Mutations in an antibody Fv directed at a BrnT family toxin

The target is a bacterial BrnT family toxin: MYNYAYNIQMAYQWDNNKAATNLRKHGIDFADAVSVFSDDLAITIPDERFNEERFITIGVDALGRVLVVIYTWRDQEIRLISARPATRQEQRQYFEG

The starting Fv has these heavy and light variable domains: VH: EVQLVQSGAEVKKPGESLKISCKGSGYIFSLFLLGWVRQMPGKGLEWMGIIYLQINDTRYSPSFQGQVTISADKSITTAYLQWSSLKASDTAMYYCARFPKKGIDPNIHWGQGTLVTVSS VL: DIVMTQTPLSSPVTLGQPASISCRSSQSLDDDDGDTKLYWLQQRPGQPPRLLIYEVSNRASGVPDRFSGSGAGTDFTLKISRVEAEDVGVYYCMQMVTDYITFGGGTKVEIK

Computed backbone of the complex, before any changes:
Amino acid sequence: MYNYAYNIQMAYQWDNNKAATNLRKHGIDFADAVSVFSDDLAITIPDERFNEERFITIGVDALGRVLVVIYTWRDQEIRLISARPATRQEQRQYFEG
Amino acid sequence: EVQLVQSGAEVKKPGESLKISCKGSGYIFSLFLLGWVRQMPGKGLEWMGIIYLQINDTRYSPSFQGQVTISADKSITTAYLQWSSLKASDTAMYYCARFPKKGIDPNIHWGQGTLVTVSS
Amino acid sequence: DIVMTQTPLSSPVTLGQPASISCRSSQSLDDDDGDTKLYWLQQRPGQPPRLLIYEVSNRASGVPDRFSGSGAGTDFTLKISRVEAEDVGVYYCMQMVTDYITFGGGTKVEIK
Repeated sequence: MYNYAYNIQMAYQWDNNKAATNLRKHGIDFADAVSVFSDDLAITIPDERFNEERFITIGVDALGRVLVVIYTWRDQEIRLISARPATRQEQRQYFEG
Repeated sequence: EVQLVQSGAEVKKPGESLKISCKGSGYIFSLFLLGWVRQMPGKGLEWMGIIYLQINDTRYSPSFQGQVTISADKSITTAYLQWSSLKASDTAMYYCARFPKKGIDPNIHWGQGTLVTVSS
Repeated sequence: DIVMTQTPLSSPVTLGQPASISCRSSQSLDDDDGDTKLYWLQQRPGQPPRLLIYEVSNRASGVPDRFSGSGAGTDFTLKISRVEAEDVGVYYCMQMVTDYITFGGGTKVEIK
């Protein structure tokens, strides 16, 4: 059996203006932030603050930063909305959790 | 303690240049957004622009784009507001402010203000 | 451009009585981080502004509990439960949803 069933690539999308604003506000590039979705220890919860179905993932990126990433699903892709460094309390939640 | 100390009051004539300063202390200067706010005599607060010190990027209010220059020198933790050619309508109090950073400091810290008087 | 409209423009208040200040924004103040970026400032006569309330309802450090903020969407309120002489000044709402900050026009609170 060839590996076609295992060659699944996660696809990511975002609004370029939101990515630029996020980089200015938080110092986090969305292209770097997507690596939190490879963290097997990441914590994901629904974001109940909005009518839109959003999710919050707290995880470690490839640069070793604990990030909080807010996103939604669009056509089987992850659409990033925001990405920022975790606060001290959120880091505690990640490591103790 | 966080402090923003601005340069002293200025009396100028129309057409002259001016650079006023805001020195930050008691915090990591490059970590925060710093902005400038104008208050004309007897009037409300007007945002002029901000500098994203972490990436050296500046955003201006449309009303002030091209009218002033916002800059900083990180080595002396100082931000600046500059005019190349002052107008009488630039007479105002000018405040620098350090804006909130989530999870670190939710407060807005203000300088004491710099009164700029432009008259012929 | 997010327009911030404050009412009233002036609020003369008897000492010890409540004051209520309204701020309406032209659009939602919810940012992409899930925070509502509405702030209340106080400017006493001859002083710089100071922060009273951050993110709608959270009192800044050192702000007395007679100050409270509330609201959602585009409608926000600052309340002073018992106005004291030191509360005289101008109050501003402010938004920081985007790279462009805007202030309300201000509400002058004075003792009558």

The site centres on a helical stretch of the toxin from Asn16 to His26, which displays the basic side chains of Lys18, Arg24 and Lys25. Nearby are the loop residues Arg49, Phe50 and Arg54 and the strand residues Ile70, Ile81 and Ser82. Antibody residues are labelled heavy or light and numbered sequentially along each chain; residues without a chain label belong to the toxin. All structures and statements about binding here come from computation, not from experiment.

The first design carries light D30L, replacing an aspartate that only grazes Phe50. It ranks better than the start and becomes the parent sequence, the best design so far, on which further mutations are made. The leucine lies against Phe50, whose aromatic ring probably prefers a hydrocarbon neighbour to a carboxylate.

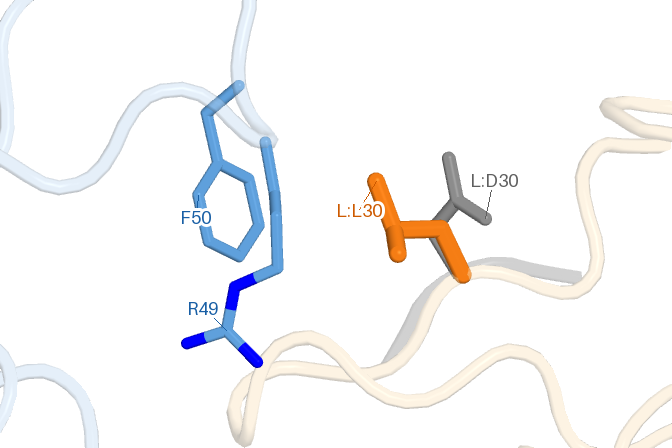
Light D30L near Arg49 and Phe50, with the old side chain gray, the new one orange and toxin residues blue. Dashes in these pictures mark polar contacts in a single prediction; the text follows the consensus of the predictions, so the two can differ.

Light D33E and light I101E are made together. Light Asp33 forms a salt bridge with Lys25, hydrogen bonds with His26 and Ser82, and a backbone hydrogen bond with Arg49; light Ile101 has no stable contact. Predicted affinity is lower, and neither mutation is kept. The glutamate retains the bonds to His26 and Arg49 but loses those to Lys25 and Ser82, and light Asp31 also loses its bridge to Lys25. The extra methylene may disturb a closely fitted loop, although the two mutations cannot be judged separately.

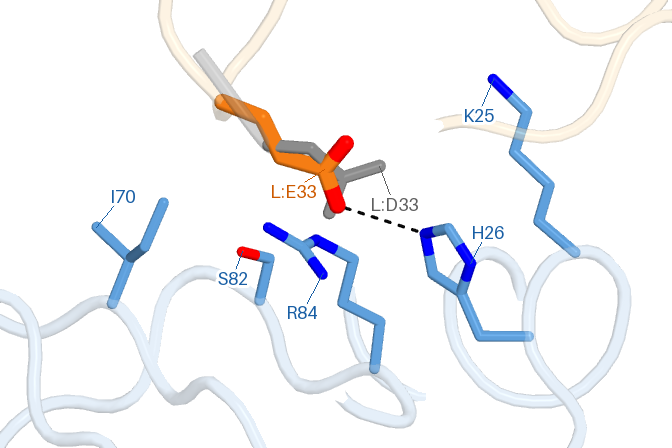
Light D33E with Lys25, His26, Ile70 and Ser82.

Heavy Y52L and heavy Q54R change a tyrosine that rests against Arg24 and a glutamine that brushes Gly27. The design ranks far worse and is discarded. The complex cannot be modelled reliably, so there are no new contacts to interpret.

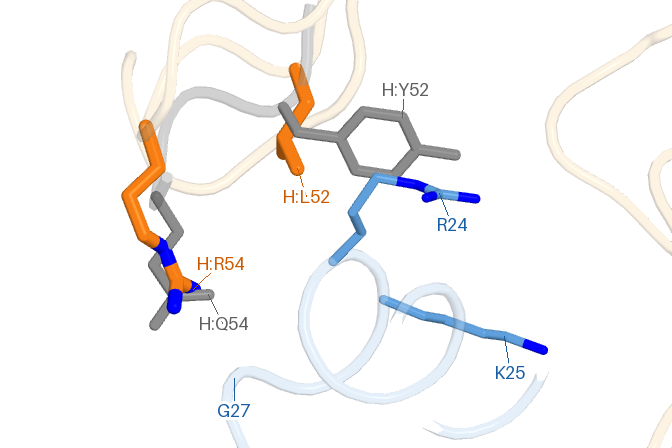
Heavy Y52L and Q54R near Arg24, Lys25 and Gly27.

Light D99E lengthens an acid that forms a salt bridge with Arg24. The mutation is predicted to be helpful and joins the parent sequence. Glutamate makes the same bridge, so the contacts alone do not explain the gain.

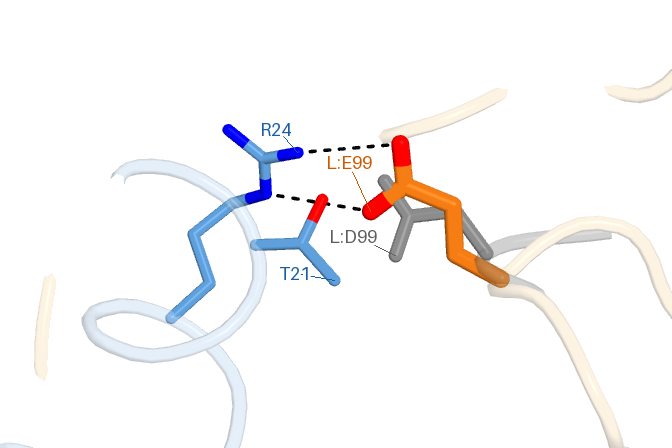
Light D99E beside Thr21 and Arg24.

Heavy Y52L is now made alone, removing the ring that lies on Arg24. It underperforms in silico by a wide margin, and the tyrosine stays. Again no dependable binding geometry emerges, which suggests that the ring helps seat the antibody in this sequence background.

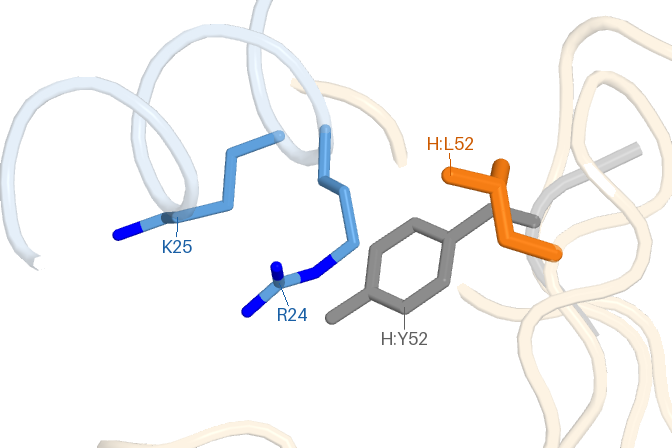
Heavy Y52L with Arg24 and Lys25.

Light K37E reverses the charge of a lysine with no persistent toxin contact. Predicted affinity is higher, and the mutation is retained. The glutamate only just reaches Lys25, so the likely benefit is electrostatic: a negative charge replaces a positive one beside a basic surface.

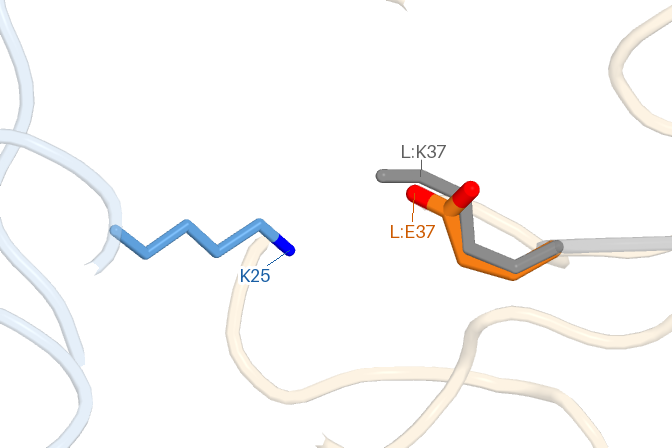
Light K37E near Lys25.

Heavy F99D replaces a phenylalanine that makes no consistent contact with the toxin. This design outperforms the parent sequence in silico and takes its place. The aspartate has only a glancing contact with Arg24, but the antibody shifts on the helix. Heavy Leu33 now meets Arg24, heavy Tyr52 lies against Ala20 and bonds to its backbone, and heavy Ile55 and heavy Arg59 leave Arg24. Removing the bulky ring plausibly permits this arrangement, which also separates two repelling arginines.

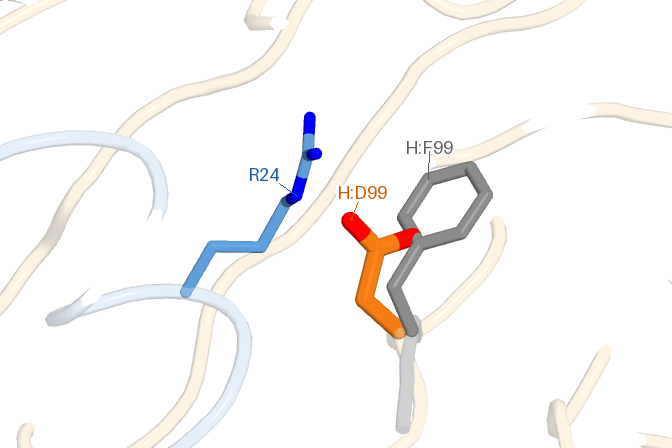
Heavy F99D near Arg24, with the previous antibody superimposed on the new pose.

Heavy Y52L is next combined with light E99I. By now the tyrosine touches Ala20, Leu23 and Arg24, while the glutamate hydrogen bonds to Asn17 and no longer bridges to Arg24. The pair ranks better, and both mutations are carried forward. Heavy Leu52 sits against Ala20, and heavy Gln54 gains contact with Leu23. Light Ile99 covers Asn17, Ala20 and Arg24 and makes a backbone hydrogen bond with Thr21. Neither mutation can be credited alone. The shifted orientation or the isoleucine's packing may make the tyrosine dispensable, a reminder that the effect of a substitution depends on its surroundings.

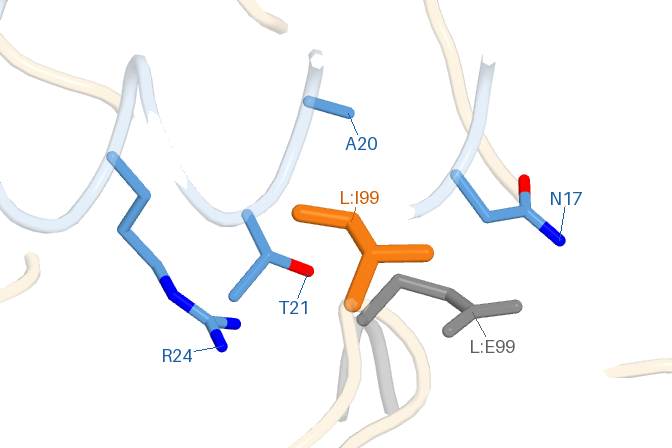
Light E99I with Asn17, Ala20, Thr21 and Arg24.

Light D31I puts a hydrocarbon side chain in place of an aspartate paired with Lys25. Predicted affinity is much lower, so the parent sequence stands. Isoleucine scarcely reaches the lysine, and light Asp33 loses its hydrogen bond to Ser82. Lys25 gains a bridge to light Glu55 but also lies close to the like charge of heavy Lys102. The aspartate appears to hold Lys25 in a favorable position.

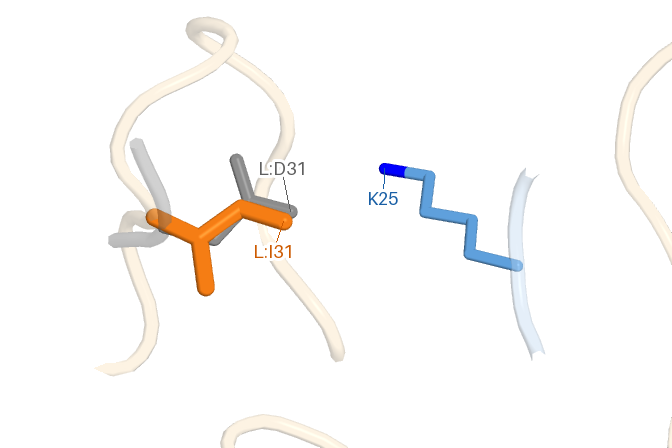
Light D31I beside Lys25.

Heavy L33I and heavy D99S alter two residues that both lie against Arg24. Together they are predicted to be harmless, with no clear gain, and are not adopted. Both new side chains keep the contact, suggesting that a small residue at heavy position 99 can serve without a charge.

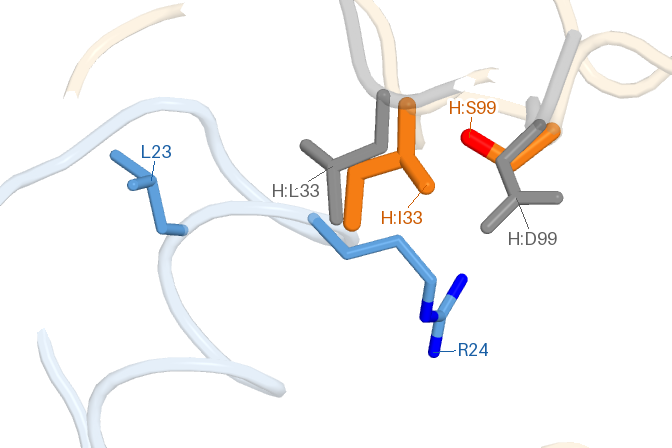
Heavy L33I and D99S near Leu23 and Arg24.

Heavy D99E extends the same aspartate next to Arg24 by one methylene. The design ranks worse and is set aside. Glutamate forms a salt bridge with Arg24, and light Ile99 and light Ile101 add contacts there, so the contacts do not account for the loss. Taken together, phenylalanine, aspartate, serine and glutamate suggest that size matters more than charge at this position.

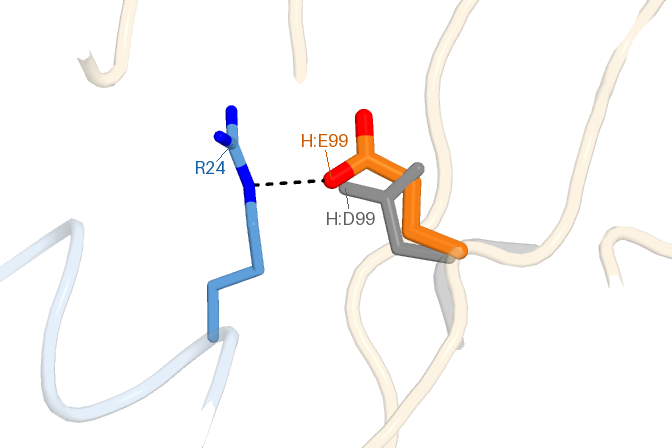
Heavy D99E beside Arg24.

Light D31N and light I101V change an acid bridged to Lys25 and an isoleucine at the fringe of Arg24. The combination underperforms in silico and is dropped. Valine remains marginal to Arg24, while asparagine only skims Lys25 and Phe50. Light Asp33 loses its bridge to Lys25, which again lies near light Glu55 and heavy Lys102. The resemblance to light D31I points to the missing charge as the likelier cause.

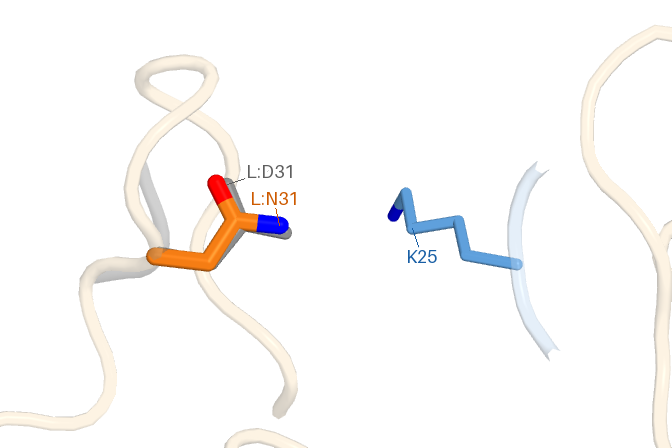
Light D31N near Lys25.

Heavy I55M is paired with light D33Y. The isoleucine contacts Leu23, and the aspartate bonds to Lys25, His26, Ser82 and Arg49. Predicted affinity is far lower, and both are rejected. Methionine preserves the Leu23 contact. Tyrosine hydrogen bonds to Asn22 and presses against Lys25, His26 and Ser82, but makes none of the aspartate's polar bonds. Their loss is the probable cause, though the methionine is not tested alone.

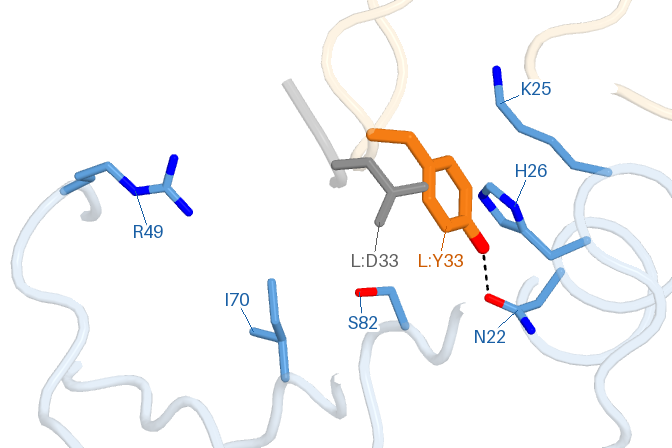
Light D33Y with Asn22, Lys25, His26, Arg49 and Ser82.

Light D32W replaces an aspartate that bridges to both Lys18 and Arg54 and touches Ile81. The mutation is predicted to be harmful and is not kept. Tryptophan contacts all three residues, but its broad surface apparently cannot compensate for the lost ion pairs.

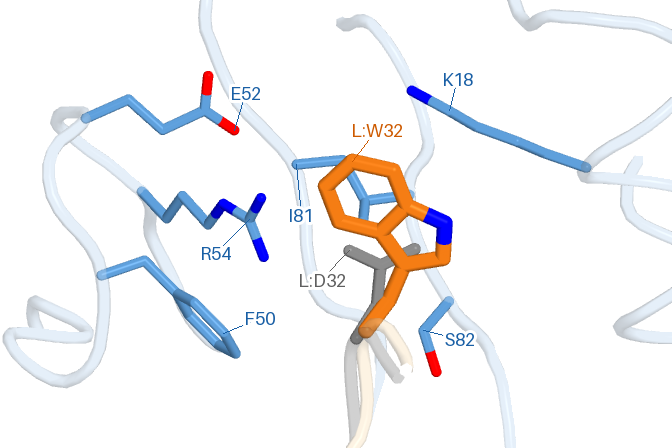
Light D32W among Lys18, Phe50, Arg54 and Ile81.

Light D32Y puts a different aromatic residue in place of that aspartate between Lys18, Arg54 and Ile81. It too ranks worse, leaving the parent sequence unchanged. Tyrosine keeps only the Ile81 contact, supporting the inference that these basic neighbours favor an acid.

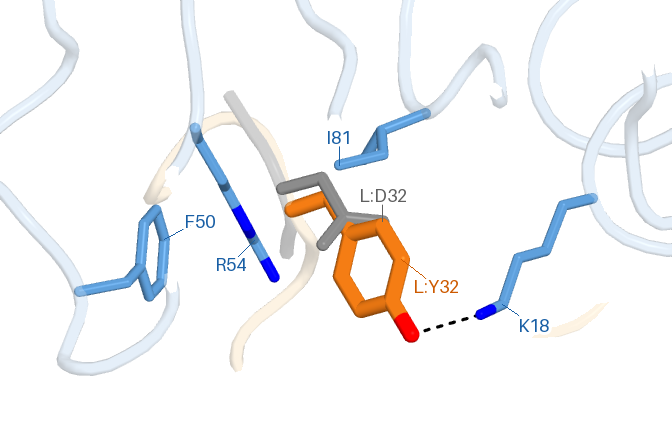
Light D32Y with Lys18, Phe50, Arg54 and Ile81.

Light G34E and light I99L change a glycine that grazes Arg49 and the isoleucine spanning Asn17, Ala20, Thr21 and Arg24. This design underperforms in silico and goes no further. Glutamate bridges to Arg49 and meets Phe50, while leucine stays on the helix but gives up Asn17 and the backbone bond with Thr21. The heavy chain gains contacts with Arg24, yet heavy Lys101 and heavy Lys102 lose their bonds to the backbone of Leu23 and Lys25, respectively. These losses may outweigh the gains, and either mutation could be responsible.

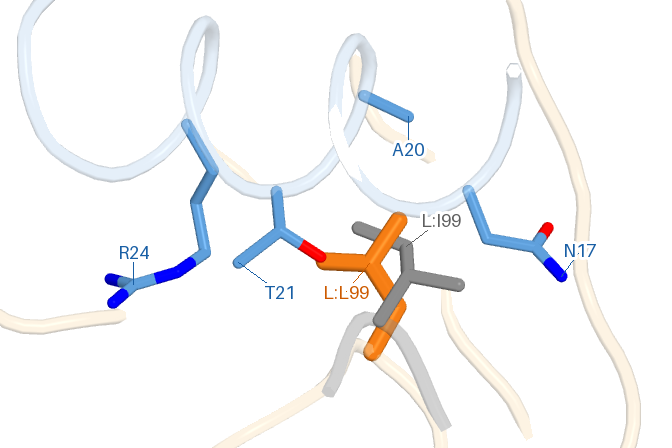
Light I99L with Asn17, Ala20, Thr21 and Arg24.

Light D32E lengthens the acid that pairs with Lys18 and Arg54 and rests on Ile81. Predicted affinity is essentially unchanged, and the aspartate remains. Glutamate reproduces these contacts, so charge seems more important than length here.

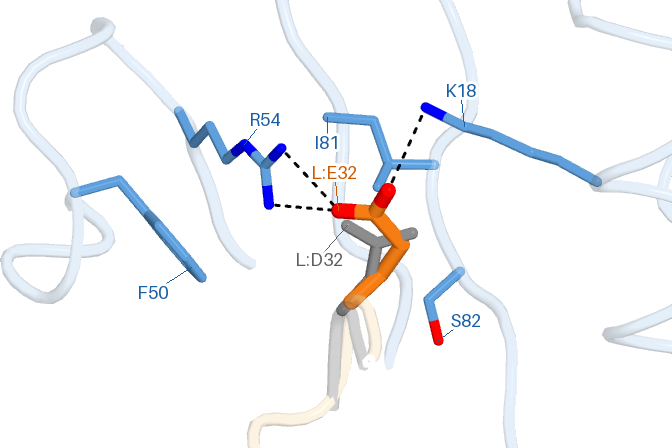
Light D32E near Lys18, Phe50, Arg54 and Ile81.

Heavy K102L replaces a lysine that lies along Lys25 and shares a main-chain hydrogen bond with it. The design ranks worse, and the lysine is retained. Leucine preserves both interactions, and heavy Asp99 gains a bridge to Arg24, so the contacts offer no clear explanation.

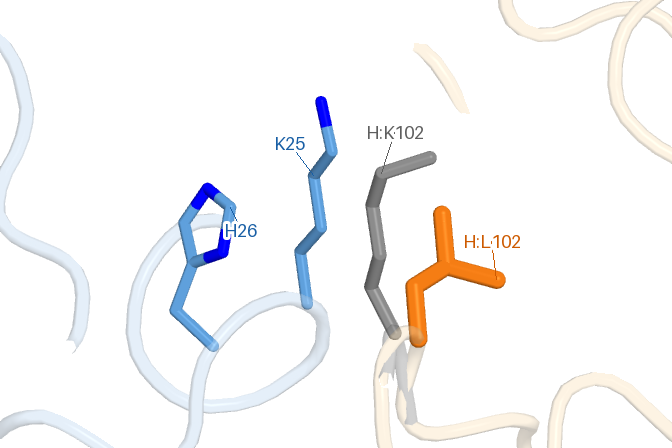
Heavy K102L beside Lys25 and His26.

The best design overall carries heavy Y52L and F99D with light D30L, K37E and D99I, the last reached by way of glutamate. It ranks far better than the start, and its interface is modelled with confidence.

Its sequence is: VH: EVQLVQSGAEVKKPGESLKISCKGSGYIFSLFLLGWVRQMPGKGLEWMGIILLQINDTRYSPSFQGQVTISADKSITTAYLQWSSLKASDTAMYYCARDPKKGIDPNIHWGQGTLVTVSS VL: DIVMTQTPLSSPVTLGQPASISCRSSQSLLDDDGDTELYWLQQRPGQPPRLLIYEVSNRASGVPDRFSGSGAGTDFTLKISRVEAEDVGVYYCMQMVTIYITFGGGTKVEIK

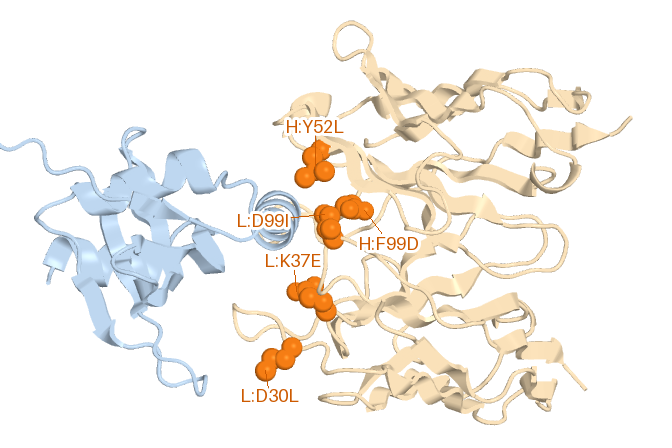
The final complex, with the toxin pale blue, the antibody pale orange and the side chains that differ from the start as orange spheres.

Against this toxin, the predictions favor an acidic first light-chain loop. Light Asp31, Asp33, Asp35 and Glu37 all form salt bridges with the toxin's Lys25, while either aspartate or glutamate at light position 32 pairs with Lys18 and Arg54. The short aspartate appears best suited to light position 33, where it also bonds to His26 and Ser82. At the edge of this cluster, leucine is preferred to aspartate at light position 30, near Phe50.

Along the helix, the predictions favor aliphatic packing, with light Ile99 and heavy Leu33, Leu52 and Ile55 covering the toxin's Ala20, Leu23 and Arg24. Heavy position 99 suits a small side chain. Heavy Lys101 and heavy Lys102 bond to the toxin's backbone, and lysine is preferred to leucine at the latter. The changes to avoid are neutral or aromatic replacements for the acids at light positions 31 to 33, larger residues at heavy position 99, and leucine at heavy position 52 without the accompanying changes at heavy and light position 99. An added salt bridge does not by itself ensure higher predicted affinity.